Target, a bacterial HIT domain-containing protein (residues unprefixed): MCLFCDIVEGKIPSTKVFENDKVLAFKDINPATPVHVLIVPKKHFDDILDMASSEEGKEALGDVLDAVPEVVKATGIDEGFRIINNCREFGGQTVKHVHFHILGGVKLSEKMI

Starting antibody Fv (heavy chain H:, light chain L:, each numbered sequentially): VH: QVQLQESGPGLVKPSETLSLTCTVSGFSVSDYQLHWVRQAPGKGLEWLGVIVAGLFTEYNTPFTSRLTISVDTSKNQFSLKLSSVTAADTAVYYCARLRNLYLDHWGQGTLVTVSS VL: EIVLTQSPDFQSVTPKEKVTITCRASQSVMEALHWYQQKPDQSPKLLIKHASTLDSGIPSRFSGSGSGTDFTLTINSLEAEDAATYYCQQSLQPPLTFGQGTKLEIK

Here is the predicted structure of the unmutated complex.
Amino acid sequence: MCLFCDIVEGKIPSTKVFENDKVLAFKDINPATPVHVLIVPKKHFDDILDMASSEEGKEALGDVLDAVPEVVKATGIDEGFRIINNCREFGGQTVKHVHFHILGGVKLSEKMI
Amino acid sequence: QVQLQESGPGLVKPSETLSLTCTVSGFSVSDYQLHWVRQAPGKGLEWLGVIVAGLFTEYNTPFTSRLTISVDTSKNQFSLKLSSVTAADTAVYYCARLRNLYLDHWGQGTLVTVSS
Amino acid sequence: EIVLTQSPDFQSVTPKEKVTITCRASQSVMEALHWYQQKPDQSPKLLIKHASTLDSGIPSRFSGSGSGTDFTLTINSLEAEDAATYYCQQSLQPPLTFGQGTKLEIK
Repeated sequence: MCLFCDIVEGKIPSTKVFENDKVLAFKDINPATPVHVLIVPKKHFDDILDMASSEEGKEALGDVLDAVPEVVKATGIDEGFRIINNCREFGGQTVKHVHFHILGGVKLSEKMI
Repeated sequence: QVQLQESGPGLVKPSETLSLTCTVSGFSVSDYQLHWVRQAPGKGLEWLGVIVAGLFTEYNTPFTSRLTISVDTSKNQFSLKLSSVTAADTAVYYCARLRNLYLDHWGQGTLVTVSS
Repeated sequence: EIVLTQSPDFQSVTPKEKVTITCRASQSVMEALHWYQQKPDQSPKLLIKHASTLDSGIPSRFSGSGSGTDFTLTINSLEAEDAATYYCQQSLQPPLTFGQGTKLEIK
């Protein structure tokens, strides 16, 4: 059972920002910045290392990259944003479906943590 | 150079449809959030709604039954239609571009009077 | 919807004095709060974006501060050309909302 697979399939509601056949982008329910969006591939991969292990995973990363301009347009964060992937427990990943945070709508500091 | 310019009739009869067009230059209507804001004489600013071409529209709650915002990418224009108008809809109407979460460029505004 | 309440509604001010305008949001808008200046018969002009960042070309006597629910626009050493109506606006979530406005007039 995967929370983000359930969101992709529409079994759990989300506030969608962008969607195509390959990716879903939706708002984080606990935003860290004025704009906080998660971009997920619709195909399940556990994390970015799982994505990197197959040609299908590498294609899915390309699909995520293609969605970034659309998310920027939909949310209006074109002055800048941070994209973050948390990998596994030590990287702070809490949902075992690869996802990419888009954080924007405020000037972010150079400090990473 | 970014410019937005509203156009349309300055006088509309009660119960009819108010129709305005915003013509833009210096950017494509397909690339940004496009907003309508109005200001009744002597009053504050009231947000009407937004369109993002190919993605979504959203309207302020009091207007959801009467307001349509649309975009024509071939003419680089976006438009507002407000049906069933009353004297309360008399206002200066502005089109504006949202960038970086703020409205960075506004049209000059056009006064629309609703009167018999 | 997020209600923005400005204070004061109106203030008659003396040149060269410091002016403070406040904006209070009914719920947190984080830093997604912007300030506009509107002179008679003109469209609004952006002054401050993201609570505290001056827009390009805006004189340094203007400043903004705050986060969450409480925000302040400050004019240090007011000039006659600053007589205008000032609006705060939030962009955290639709509907976008504006404060009711603060009108400054020169004594």

All structures and binding effects here are computed rather than measured, and they may be mistaken.

## Round 1

Is the variant with asparagine in place of H:Leu55 and glutamate in place of H:Asn100 worse at binding the target than the starting sequence?

Prediction: Yes, far worse. In the starting design, H:Leu55 in CDR-H2 rests against the target's Phe18, Lys73 and Ala74, while H:Asn100 in CDR-H3 hydrogen-bonds to Gly76, Asp78 and Glu79. The variant cannot be placed reliably on the target. Losing a hydrophobic contact could be responsible, as could bringing a negative charge to an acidic loop.

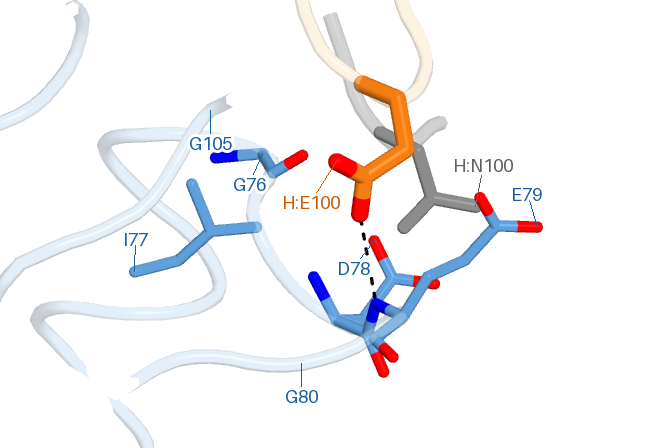
Glutamate (orange) in place of H:Asn100 (gray), with target residues including Gly76, Asp78 and Glu79 in blue. Here and below, any dashes link polar atoms that lie close in one sampled model; the text goes by what most predictions agree on, which may be fewer bonds.

## Round 2

Would serine in place of H:Asp31 and tyrosine in place of H:Leu55 improve on the parent sequence, still the starting design?

Prediction: No, a large step backward. H:Asp31 in CDR-H1 only grazes Lys73, whereas H:Leu55 lies against both that helix and the strand residue Phe18. No dependable complex emerges. Tyrosine may be too bulky for the leucine's site, though the two substitutions cannot be judged separately.

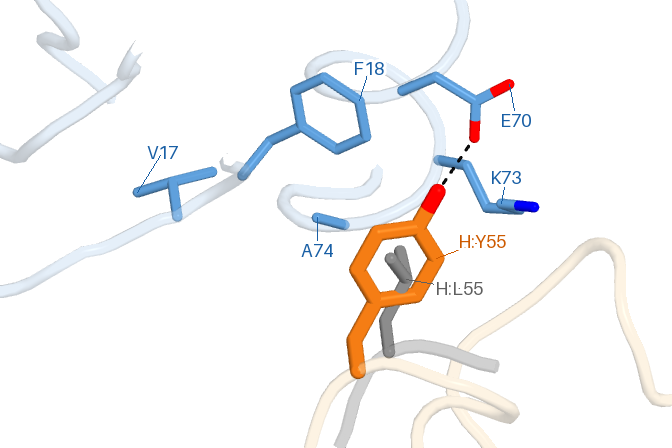
Tyrosine in place of H:Leu55, beside the target's Phe18, Lys73 and Ala74.

## Round 3

How would valine in place of L:Ala32 and asparagine in place of L:His50 change the interaction with the target?

Prediction: It likely wouldn't change it, and the parent sequence stays. Valine in CDR-L1 meets Pro34 just as alanine does. In CDR-L2, asparagine gives up the histidine's hydrogen bond to the Gly105 backbone and hardly reaches that residue. Either this bond matters little or the valine compensates.

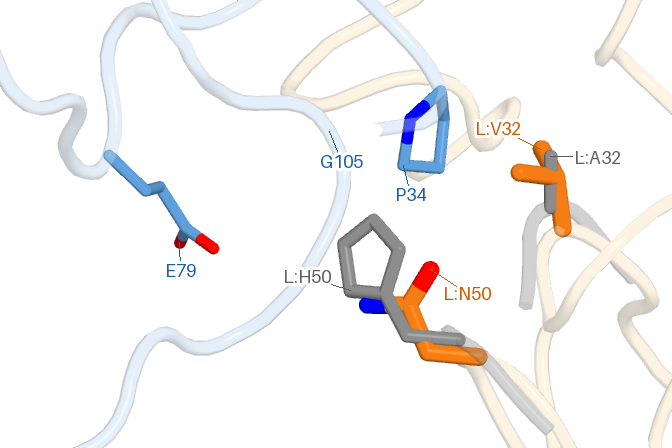
Valine in place of L:Ala32 and asparagine in place of L:His50, with the target's Pro34, Glu79 and Gly105.

## Round 4

With alanine in place of H:Phe56 and threonine in place of L:His50, is this a worse binder than the parent sequence?

Prediction: Yes, it binds much worse. The parent's H:Phe56 covers Ala74 and its L:His50 meets Gly105, but the variant has no clear binding position. Since the histidine can be replaced without net loss in round 3, removing the phenyl ring is the likelier cause, although threonine need not behave like asparagine.

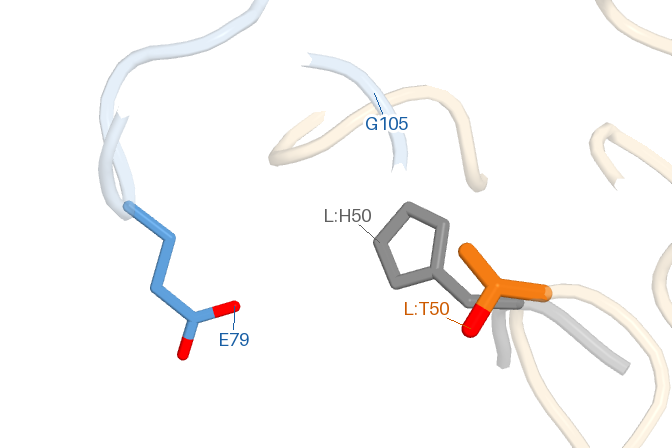
Threonine in place of L:His50, near the target's Glu79 and Gly105.

## Round 5

Is the effect on affinity of asparagine in place of H:Arg99 positive, negative, or null?

Prediction: Strongly negative. H:Arg99 in CDR-H3 lies against Asp78 and forms a salt bridge with it. This substitution alone leaves no convincing complex, which suggests that a short, neutral amide cannot stand in for a long, positive side chain at the acidic loop.

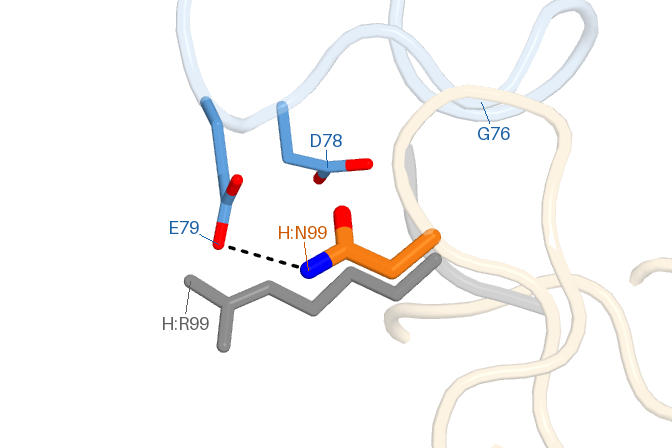
Asparagine in place of H:Arg99, with the target's Gly76, Asp78 and Glu79.

## Round 6

Is the variant with arginine in place of H:Tyr102 and aspartate in place of L:Glu31 worse at binding than the parent sequence?

Prediction: No, it is far better, and it becomes the parent sequence. In CDR-H3, the tyrosine's hydrogen bond to Glu79 gives way to a salt bridge. In CDR-L1, glutamate leans on Val106, while the shorter aspartate only brushes Val106 and Pro34.

Nearby, H:Asn100 shifts its packing from Glu79 to Gly105, H:Leu101 gains Pro34, and H:Arg99 loses its packing against Asp78. The new charge pair plausibly explains the gain, but neither substitution is tested alone.

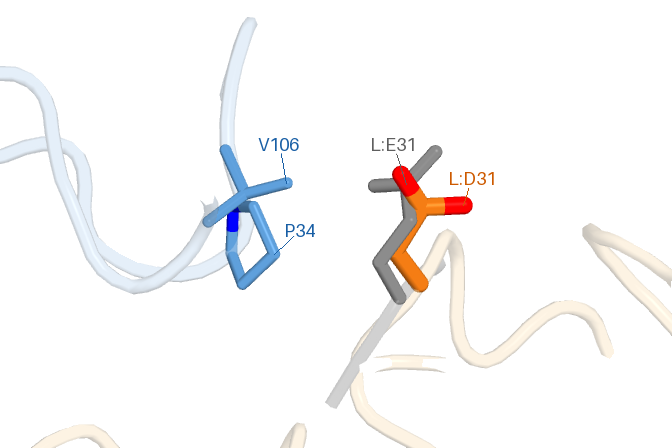
Aspartate in place of L:Glu31, beside the target's Pro34 and Val106.

## Round 7

Is lysine in place of H:Arg102 expected to improve on the new parent sequence?

Prediction: No, a step backward. Both side chains form a salt bridge with Glu79, so the contacts do not explain the difference. Arginine's broad guanidinium group may offer better hydrogen-bonding geometry than lysine's single amine.

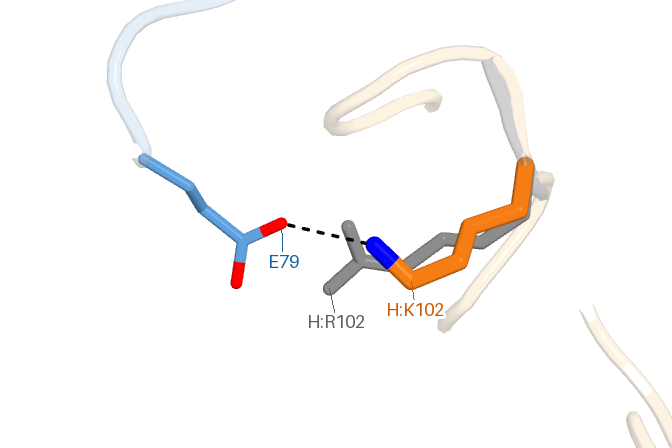
Lysine in place of H:Arg102, with the target's Glu79.

## Round 8

How would tyrosine in place of H:Asn100 and tryptophan in place of L:Asp31 change the interaction?

Prediction: It would weaken it greatly. In the parent sequence, H:Asn100 pairs backbone to backbone with Gly76 and nestles against Gly105, hydrogen-bonding to its backbone too. L:Asp31 only skims Pro34 and Val106. The variant's placement is uncertain, and either large ring might crowd these target loops.

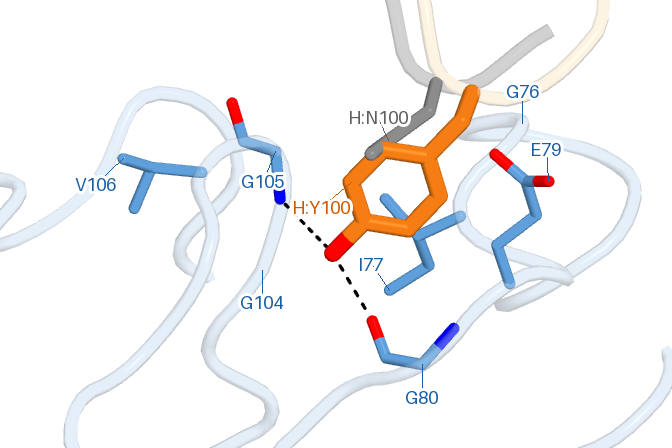
Tyrosine in place of H:Asn100, among target residues including Gly76, Glu79 and Gly105.

## Round 9

With asparagine in place of H:Asp31, is this a worse binder than the parent sequence?

Prediction: No, it binds better, and the substitution is carried forward. Both residues make only glancing contact with Lys73, so the contacts offer no explanation. One possibility is that shedding a negative charge helps near a site that carries Asp78 and Glu79.

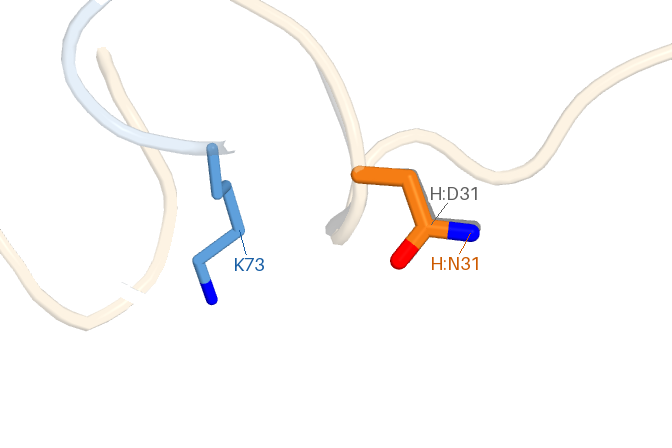
Asparagine in place of H:Asp31, near the target's Lys73.

## Round 10

Is the effect on affinity of tryptophan in place of L:Ala32 positive, negative, or null?

Prediction: Negative, by a wide margin. L:Ala32 just reaches Pro34 in the parent sequence, and with tryptophan no trustworthy arrangement is found. Given that valine is tolerated in round 3, there seems to be room for a small side chain but not a double ring.

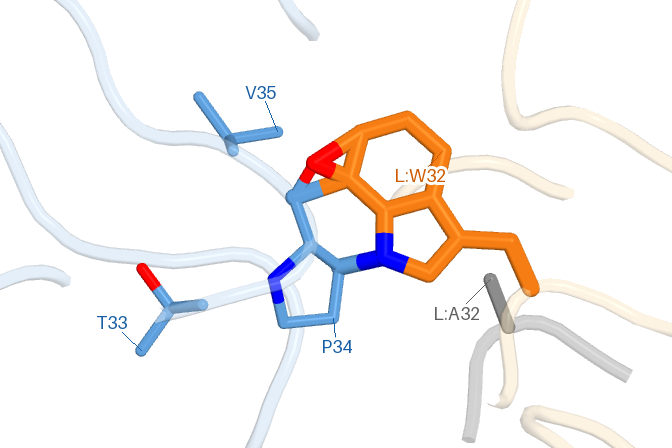
Tryptophan in place of L:Ala32, with the target's Thr33, Pro34 and Val35.

## Round 11

Is the variant with lysine in place of H:Arg99 and tyrosine in place of L:Leu92 worse at binding than the parent sequence?

Prediction: Yes, far worse. H:Arg99 forms its salt bridge to Asp78 and lies along Glu79, while L:Leu92 in CDR-L3 presses on Pro34. The variant yields no reliable complex. Lysine keeps the charge, so the loss may reflect its different shape, the tyrosine's bulk, or both.

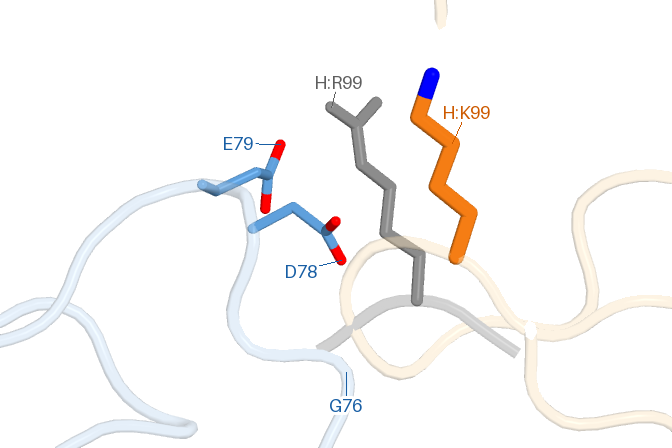
Lysine in place of H:Arg99, beside the target's Gly76, Asp78 and Glu79.

## Round 12

Would tryptophan in place of H:Tyr32 and glutamate in place of H:Leu55 be an improvement on the parent sequence?

Prediction: No, a long step backward. H:Tyr32 in CDR-H1 scarcely meets Asp78, while H:Leu55 still covers Phe18, Lys73 and Ala74. The new contacts cannot be assigned with confidence. A carboxylate probably suits the leucine's largely nonpolar site poorly, despite Lys73, but the tryptophan may also contribute.

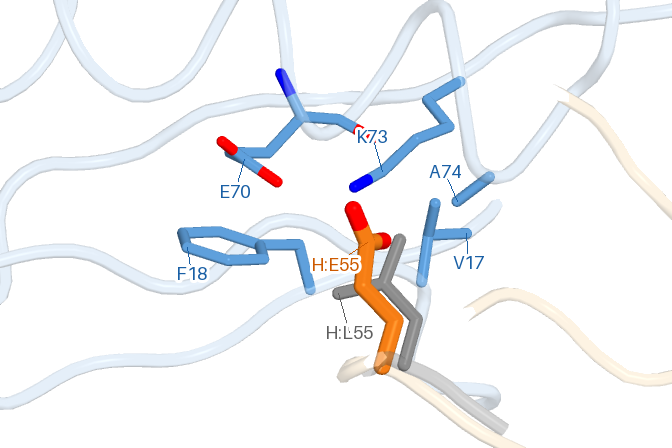
Glutamate in place of H:Leu55, with the target's Phe18, Glu70, Lys73 and Ala74.

## Round 13

How would lysine in place of H:Asn100 change the interaction with the target?

Prediction: It would weaken it sharply. The asparagine links the backbones of Gly76 and Gly105, and the lysine variant finds no settled position. Positive charge is thus not favored everywhere near the acidic loop. Together with the glutamate and tyrosine variants, this suggests a need for a compact, neutral hydrogen-bonding side chain.

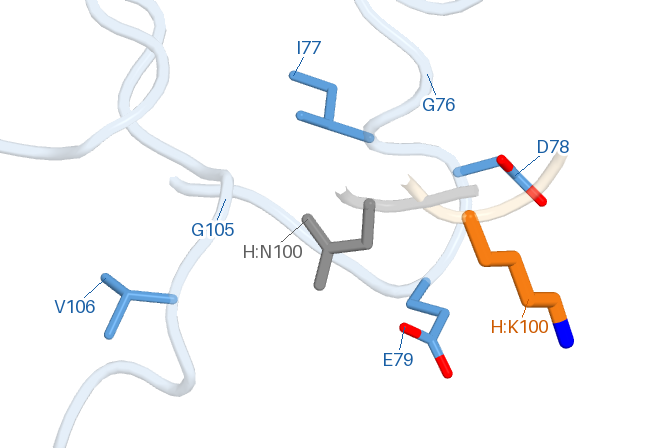
Lysine in place of H:Asn100, near the target's Gly76, Asp78, Glu79 and Gly105.

## Round 14

With lysine in place of H:Tyr32 and tryptophan in place of L:Ala32, is this a worse binder than the parent sequence?

Prediction: Yes, it binds far worse. The original residues lightly touch Asp78 and Pro34, respectively, and the variant has no credible fit. The same tryptophan is enough for a large predicted loss in round 10, so little can be learned about the lysine.

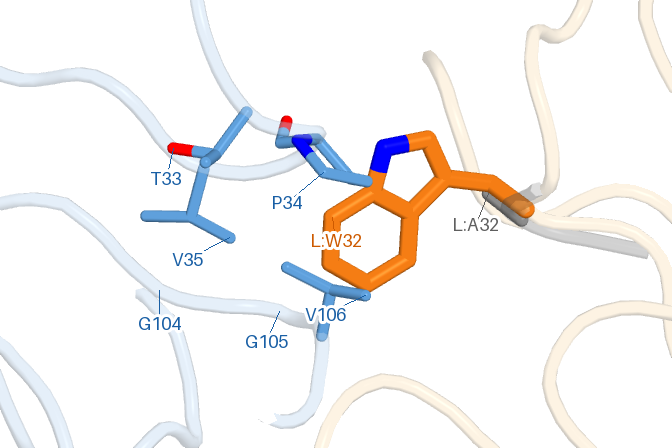
Tryptophan in place of L:Ala32, overlaid on the earlier design's pose, with target residues including Pro34, Val35 and Gly105.

## Round 15

Is the effect on affinity of lysine in place of H:Arg99 and glycine in place of H:Leu101 positive, negative, or null?

Prediction: Heavily negative. H:Arg99 engages Asp78 and Glu79, and H:Leu101 sits against Pro34, Val35 and Gly105. Where the variant would sit is unclear. Glycine removes a hydrophobic side chain and may loosen CDR-H3, but the lysine, also present in round 11, could share the blame.

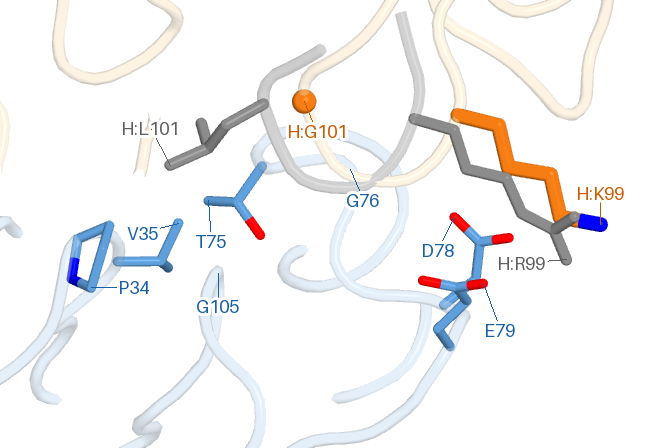
Lysine in place of H:Arg99 and glycine in place of H:Leu101, with the target's Pro34, Val35, Asp78, Glu79 and Gly105.

## Round 16

Is the variant with isoleucine in place of H:Leu101 worse at binding the target than the parent sequence?

Prediction: Yes, far worse. Isoleucine keeps the contacts with Pro34 and Gly105 and adds a backbone hydrogen bond with Gly76, but it loses Val35. H:Asn100 gives up its hydrogen bond and packing at Gly105 and settles against Glu79, while H:Arg99 gains packing on Asp78 and a salt bridge to Glu79. Branching closer to the backbone appears to rearrange the loop, with the new contacts failing to make up for those lost.

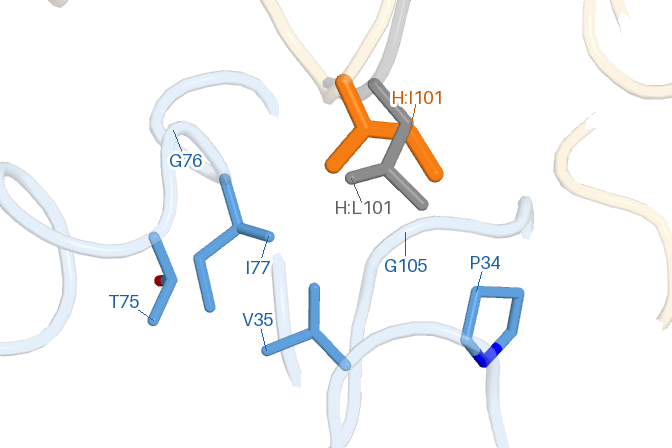
Isoleucine in place of H:Leu101, beside the target's Pro34, Val35, Gly76 and Gly105.

## What the predictions favor

The best design comes from round 9 and carries asparagine in place of H:Asp31, arginine in place of H:Tyr102 and aspartate in place of L:Glu31. It is predicted to bind far better than the start, with moderate confidence in the modelled interface.

Its sequence: VH: QVQLQESGPGLVKPSETLSLTCTVSGFSVSNYQLHWVRQAPGKGLEWLGVIVAGLFTEYNTPFTSRLTISVDTSKNQFSLKLSSVTAADTAVYYCARLRNLRLDHWGQGTLVTVSS VL: EIVLTQSPDFQSVTPKEKVTITCRASQSVMDALHWYQQKPDQSPKLLIKHASTLDSGIPSRFSGSGSGTDFTLTINSLEAEDAATYYCQQSLQPPLTFGQGTKLEIK

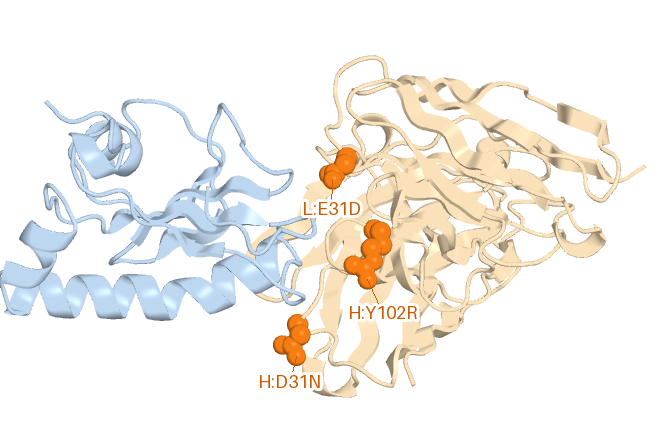
The whole final complex, with the target pale blue, the binder pale orange and the side chains that differ from the start as orange spheres.

The predictions favor a CDR-H3 that matches the target in both charge and shape. That means arginines at H:99 and H:102 for Asp78 and Glu79, a compact asparagine at H:100 between Gly76 and Gly105, and a leucine at H:101 that reaches Pro34 and Val35.

Around this core, they favor a small side chain at L:32 and asparagine over aspartate at H:31. They also support keeping H:Leu55 and H:Phe56 against the target's helix and L:Leu92 against Pro34, though that evidence comes only from paired substitutions.

The changes to avoid are tryptophan at L:32, long or bulky residues at H:100, and loss of the arginine at H:99. Even conservative swaps, such as isoleucine at H:101 or lysine at H:102, are predicted to weaken binding.